# Tuning a minibinder against a Chitinophaga sigma factor

A tyrosine sits in the middle of this binding site, between a hydrophobic patch and a helix rich in lysine and arginine. It belongs to the target, an RNA polymerase sigma-70 factor of the ECF subfamily from Chitinophaga.

Target sequence: MAKIMCVDLPEQEKEKIFKSLFELFNSRLLLFAESMLSANEEAADLVQEAFVALWQRMDSFDNLQAIKVFLYLTVKNKCLNIFKHEKVVRRFTDGYMPEPEDKHIMARLIEAEVLGEVQQALTKLPAGCRNVLHLSYFEGLRNNEIADRLNISINTVKTQKARALRLMRDLLKKQPFHFLFFFGNIF

Starting minibinder, 67 residues: MSREKREKRRLRNLVYIAMGLVYSDDPEEIIDLLLDADDVDDDDDEDIEEEDEEYEEVFEDALEVVL

Every structure and every effect on binding described here comes from computational prediction, and none is measured.

The binder's first helix crosses the hydrophobic patch, its second faces the basic helix, and both touch the target's Tyr137. Its third helix meets the edge of the site. Each mutant is built on and compared with the template, the best design so far.

## Around the target's basic helix and Phe177

The first mutant changes arginine 6 to lysine and leucine 21 to tyrosine, both in the first helix. Arg6 hydrogen bonds to the backbone of target Gly140, near the like-charged Arg142, while Leu21 rests against target Arg169. The pair is predicted to be harmful. No reliable binding geometry emerges, so the cost of a shorter hydrogen bond donor cannot be separated from that of a bulky ring.

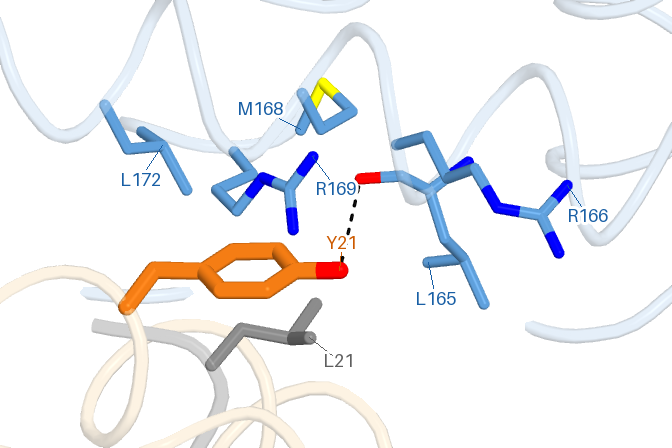
Leucine 21 to tyrosine near target Leu165, Arg169 and Leu172, with the old side chain gray, the new one orange and target residues blue. Dashes in these pictures mark polar contacts in a single prediction; the text goes by what most predictions agree on, which may be fewer bonds.

Next comes valine 22 to glutamate, at a position nestled against target Leu172 and Phe177. This substitution is computed to be strongly unfavorable. The binder's placement becomes uncertain, plausibly because a carboxylate must shed water to sit among hydrophobic side chains that offer it no partner.

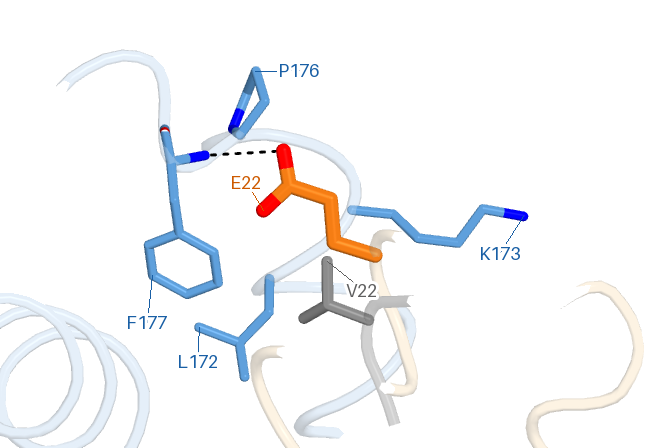
Valine 22 to glutamate beside target Leu172, Lys173, Pro176 and Phe177.

In the second helix, glutamate 28 to tyrosine is paired with leucine 35 to tryptophan. Glu28 forms a salt bridge with target Arg166, and Leu35 lies against target Lys161 and Ala162. The mutant is inferior by the score. Its modelled complex is unreliable, and the lost charge pair, the added bulk or both could be responsible.

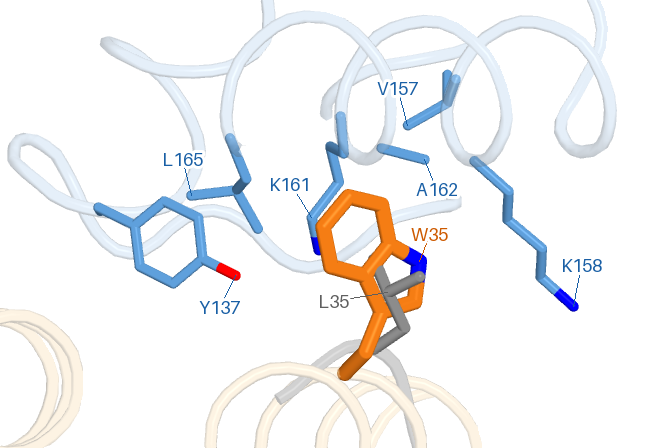
Leucine 35 to tryptophan among target Tyr137, Lys158, Lys161, Ala162 and Leu165.

Another mutant combines tyrosine 23 to tryptophan with proline 27 to glutamate, on either side of the turn between the first two helices. Tyr23 touches target Phe177, and Pro27 touches target Arg169. Together the substitutions are predicted to be very harmful. Glutamate might in principle pair with the arginine, but there is no dependable structure to support that idea.

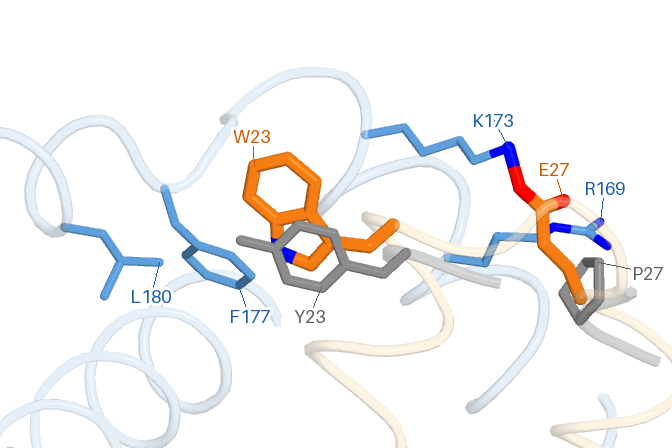
Tyrosine 23 to tryptophan and proline 27 to glutamate near target Arg169, Lys173, Phe177 and Leu180.

Tyrosine 23 to tryptophan is then made alone, enlarging the ring that meets target Phe177. It is computed to be unfavorable. The binder again lacks a well-defined position, and the indole may fit this spot poorly. The steeper fall of the double mutant suggests that replacing Pro27 adds a cost, at least alongside tryptophan.

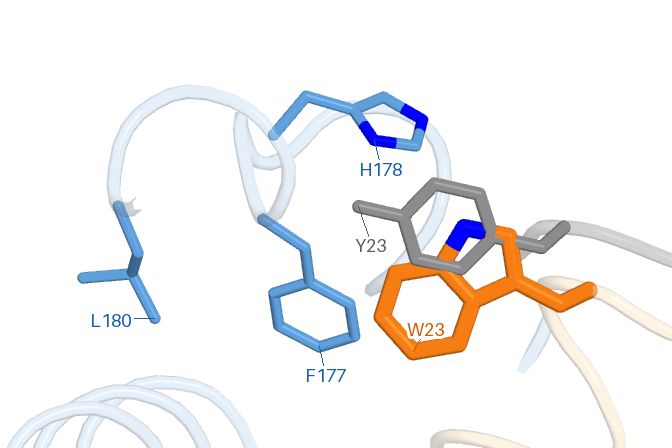
Tyrosine 23 to tryptophan beside target Phe177, His178 and Leu180.

## From the target's Val114 to Tyr137 and Arg169

With the starting design still the template, valine 15 to isoleucine is combined with aspartate 47 to alanine. Val15, in the first helix, contacts target Glu111, Val114 and Leu115, whereas Asp47, in the third, has no lasting contact with the target. This mutant is far superior by the score and becomes the template.

Ile15 keeps the same partners, and the binder's neighboring Tyr16 now leans on and hydrogen bonds to target Glu111. The extra carbon may fill the patch better, while alanine may steady a very acidic stretch of helix. Neither substitution is tested alone, so the credit cannot be assigned.

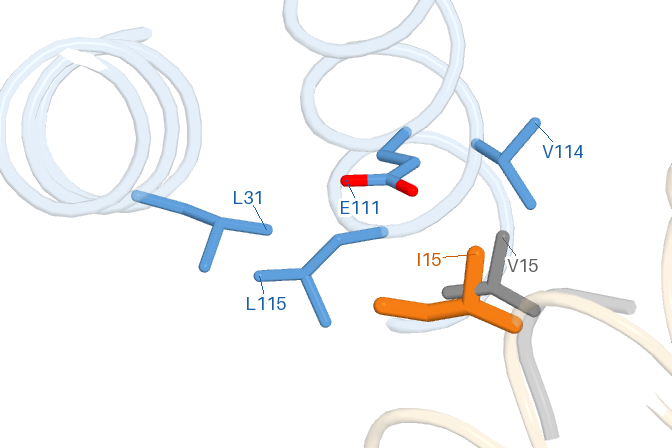
Valine 15 to isoleucine among target Leu31, Glu111, Val114 and Leu115.

The next mutant carries leucine 34 to valine and phenylalanine 59 to histidine. Leu34 reaches from the second helix to target Tyr137 and Leu165, and Phe59 from the third to target Ile110 and Glu111. The combination is predicted to be harmful.

Val34 retains only Leu165, and His59 has no stable hold on the target. Binder Ile17 gains contact with Tyr137, but the salt bridge from binder Asp42 to target Arg142 is lost, among other shifts. Either the missing phenyl ring or valine's modest tendency to form helices could explain the decline.

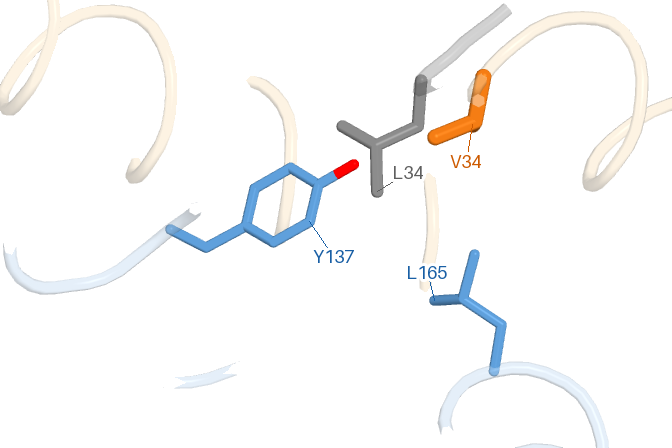
Leucine 34 to valine facing target Tyr137 and Leu165.

Alanine 18 to tyrosine replaces a first-helix methyl group that just grazes target Val114, Val118, Leu172 and Phe177. The result is far inferior by the score. Tyr18 does press against Val114, Val118 and Leu172, but binder Arg10 loses its hydrogen bonds to target Ser136. The ring probably acts as a wedge that shifts the helix, so light contact need not mean spare room.

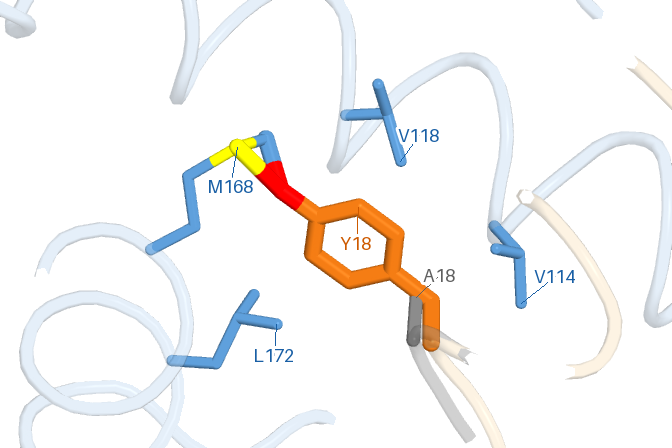
Alanine 18 to tyrosine among target Val114, Val118, Met168 and Leu172.

Leucine 21 to tyrosine now returns on its own. In this template, Leu21 lies against target Arg169 and also makes a backbone hydrogen bond with it. The substitution is computed to be highly unfavorable.

Tyr21 still touches Arg169, but the hydrogen bond disappears. Binder Tyr23 also parts from target Phe177, and binder Ile31 from target Leu165. Both mutants carrying Tyr21 fall behind their templates, which suggests that the ring disturbs the surrounding fit.

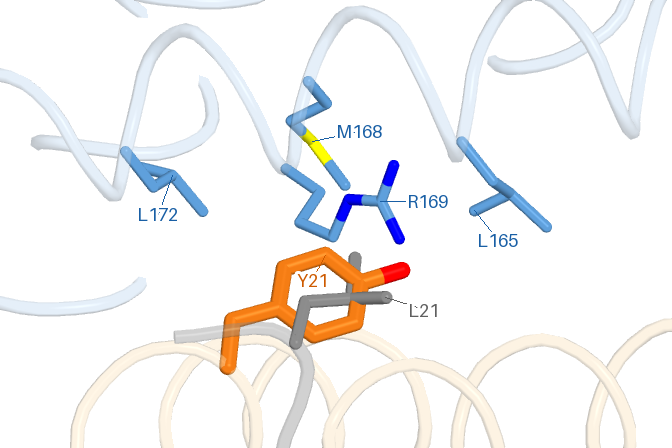
Leucine 21 to tyrosine near target Leu165, Met168, Arg169 and Leu172.

## The binder's acidic rim

Aspartate 45 to glutamate lengthens a third-helix side chain that makes no persistent contact with the target. It is predicted to be harmless, with no gain either, and the template stays. Glu45 is equally unengaged, as expected when the same charge is kept outside the interface.

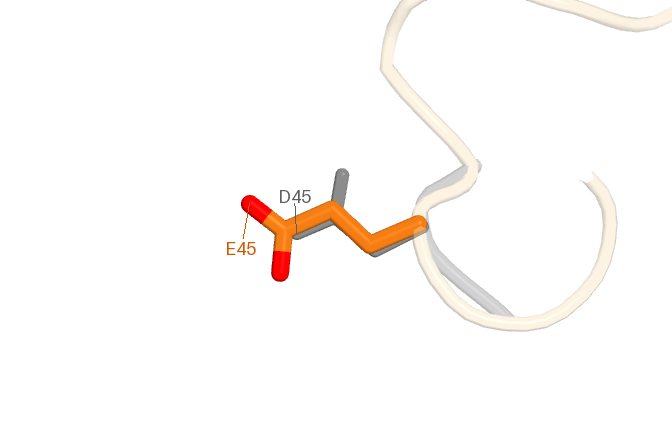
Aspartate 45 to glutamate, with no target residue near enough to draw.

Aspartate 39 to serine alters a second-helix residue that hydrogen bonds to target Asn143 and forms a salt bridge with target Lys158. By the score, the mutant is about level with the template, and it is not kept. Ser39 holds neither interaction. Such polar pairs may be worth little when water can readily take their place.

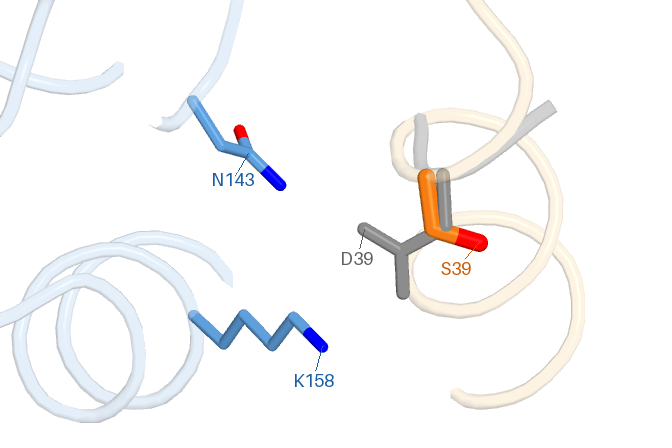
Aspartate 39 to serine beside target Asn143 and Lys158.

Glutamate 51 to valine removes a charge from the third helix, at a position with no regular target partner. This substitution is predicted to be helpful and is carried forward. Val51 has no partner either, so the contacts do not explain the gain. Reduced repulsion within the acidic binder is one possibility.

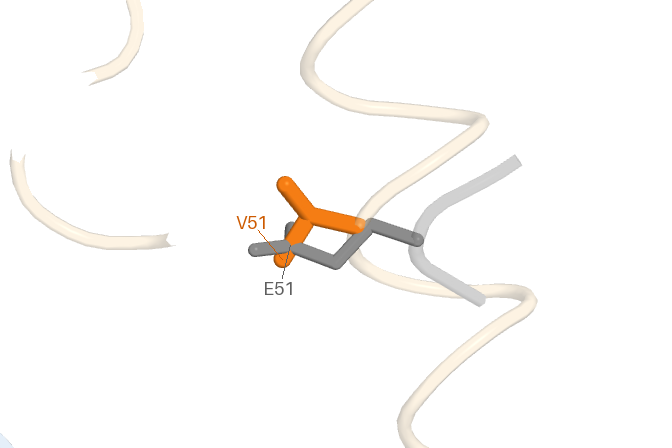
Glutamate 51 to valine, with no target residue within drawing distance.

## The leucines around the target's Tyr137 and Phe138

Leucine 34 to alanine trims the side chain that meets target Tyr137 and Leu165. It is computed to be favorable and joins the template. Ala34 only brushes those residues, while binder Ile17 comes into contact with Tyr137 and binder Arg6 loses its packing against target Gly140.

A small, helix-friendly residue may let the binder settle around the tyrosine. The Ile17 contact is no guarantee, since it also appears in the inferior Val34 mutant. That design differs in having a branched side chain here, along with His59 and the original Glu51.

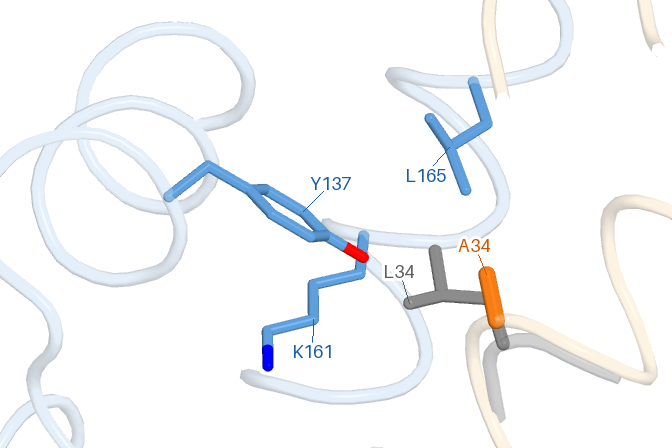
Leucine 34 to alanine near target Tyr137, Lys161 and Leu165.

In the first helix, leucine 14 to phenylalanine is paired with methionine 19 to valine. Leu14 sits against target Val118, Tyr137 and Phe138, and Met19 against target Ile110 and Val114. The pair is computed to be roughly neutral and is not adopted. Phe14 adds target Leu122 and Leu133 to the existing contacts, while Val19 keeps only Val114. A gain may offset a loss, or both changes may matter little.

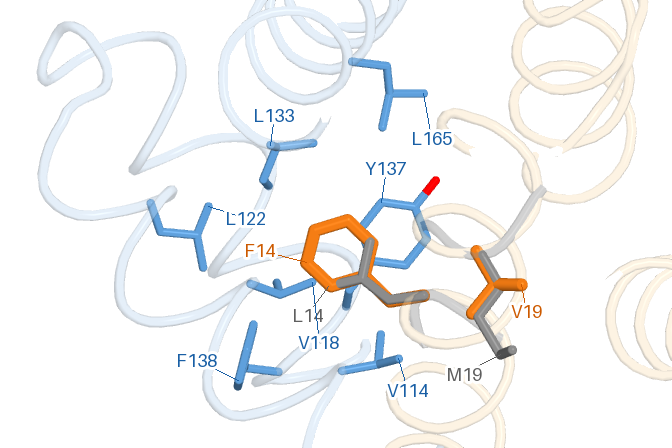
Leucine 14 to phenylalanine and methionine 19 to valine among target Val114, Val118, Leu122, Leu133, Tyr137 and Phe138.

Leucine 11 to isoleucine moves the branch point of a first-helix side chain that touches target Leu115 and Phe138. Leu11 also shares a backbone hydrogen bond with target Tyr137. The change is predicted to be harmless but no improvement, leaving the template as it is. Ile11 loses the hydrogen bond yet keeps both hydrophobic partners, which seems to suffice, and binder Leu67 gains contact with target Met106.

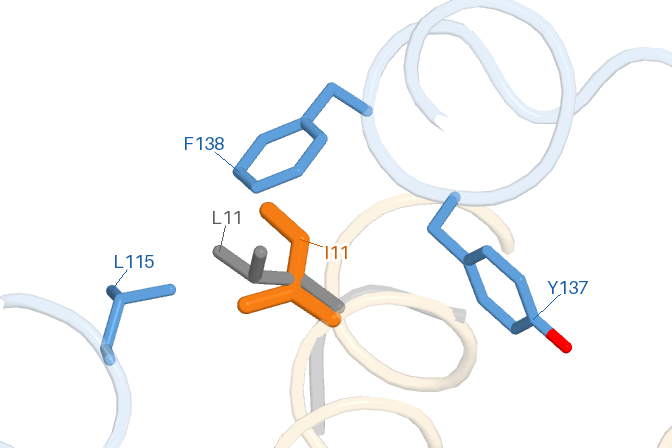
Leucine 11 to isoleucine beside target Leu115, Tyr137 and Phe138.

## The interface as a whole

The best design carries valine 15 to isoleucine, leucine 34 to alanine, aspartate 47 to alanine and glutamate 51 to valine. It is far superior to the start by the score, and its interface is modelled with confidence.

Final sequence: MSREKREKRRLRNLIYIAMGLVYSDDPEEIIDLALDADDVDDDDDEAIEEVDEEYEEVFEDALEVVL

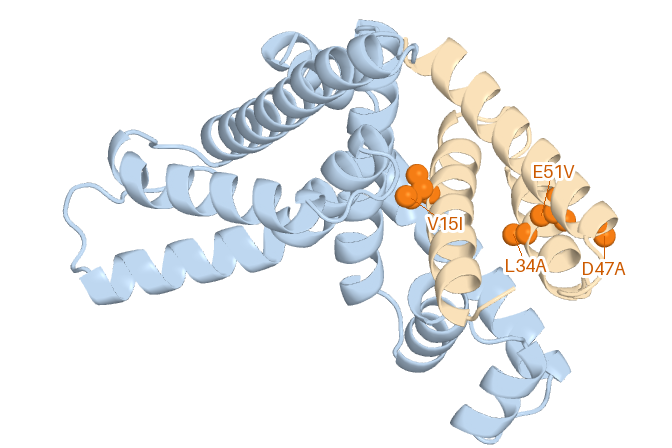
The final complex, with the target pale blue, the binder pale orange and the side chains that differ from the start as orange spheres.

The predictions favor a hydrophobic face on the binder's first helix, where Leu11, Leu14, Ile15, Ile17 and Met19 cover the target from Ile110 and Val114 across to Tyr137 and Phe138. Leu21 and Val22 extend that face to target Leu165 and Leu172. Alanine is preferred over the larger residues compared with it at binder positions 18 and 34.

Polar contacts frame this core in the model. Binder Arg10 hydrogen bonds to target Ser136, and binder Tyr16 to target Glu111. The binder's acidic Glu28, Asp38 and Asp42 pair with target Arg166, Lys161 and Arg142, although the salt bridge from Asp39 appears dispensable. Away from the interface, the favored design carries less negative charge on its third helix.

The predictions argue against glutamate at binder position 22, tyrosine at 18 or 21, and tryptophan at 23. Pro27, Glu28, Leu35 and Phe59 are also sensible to keep, though the evidence for them comes only from paired substitutions.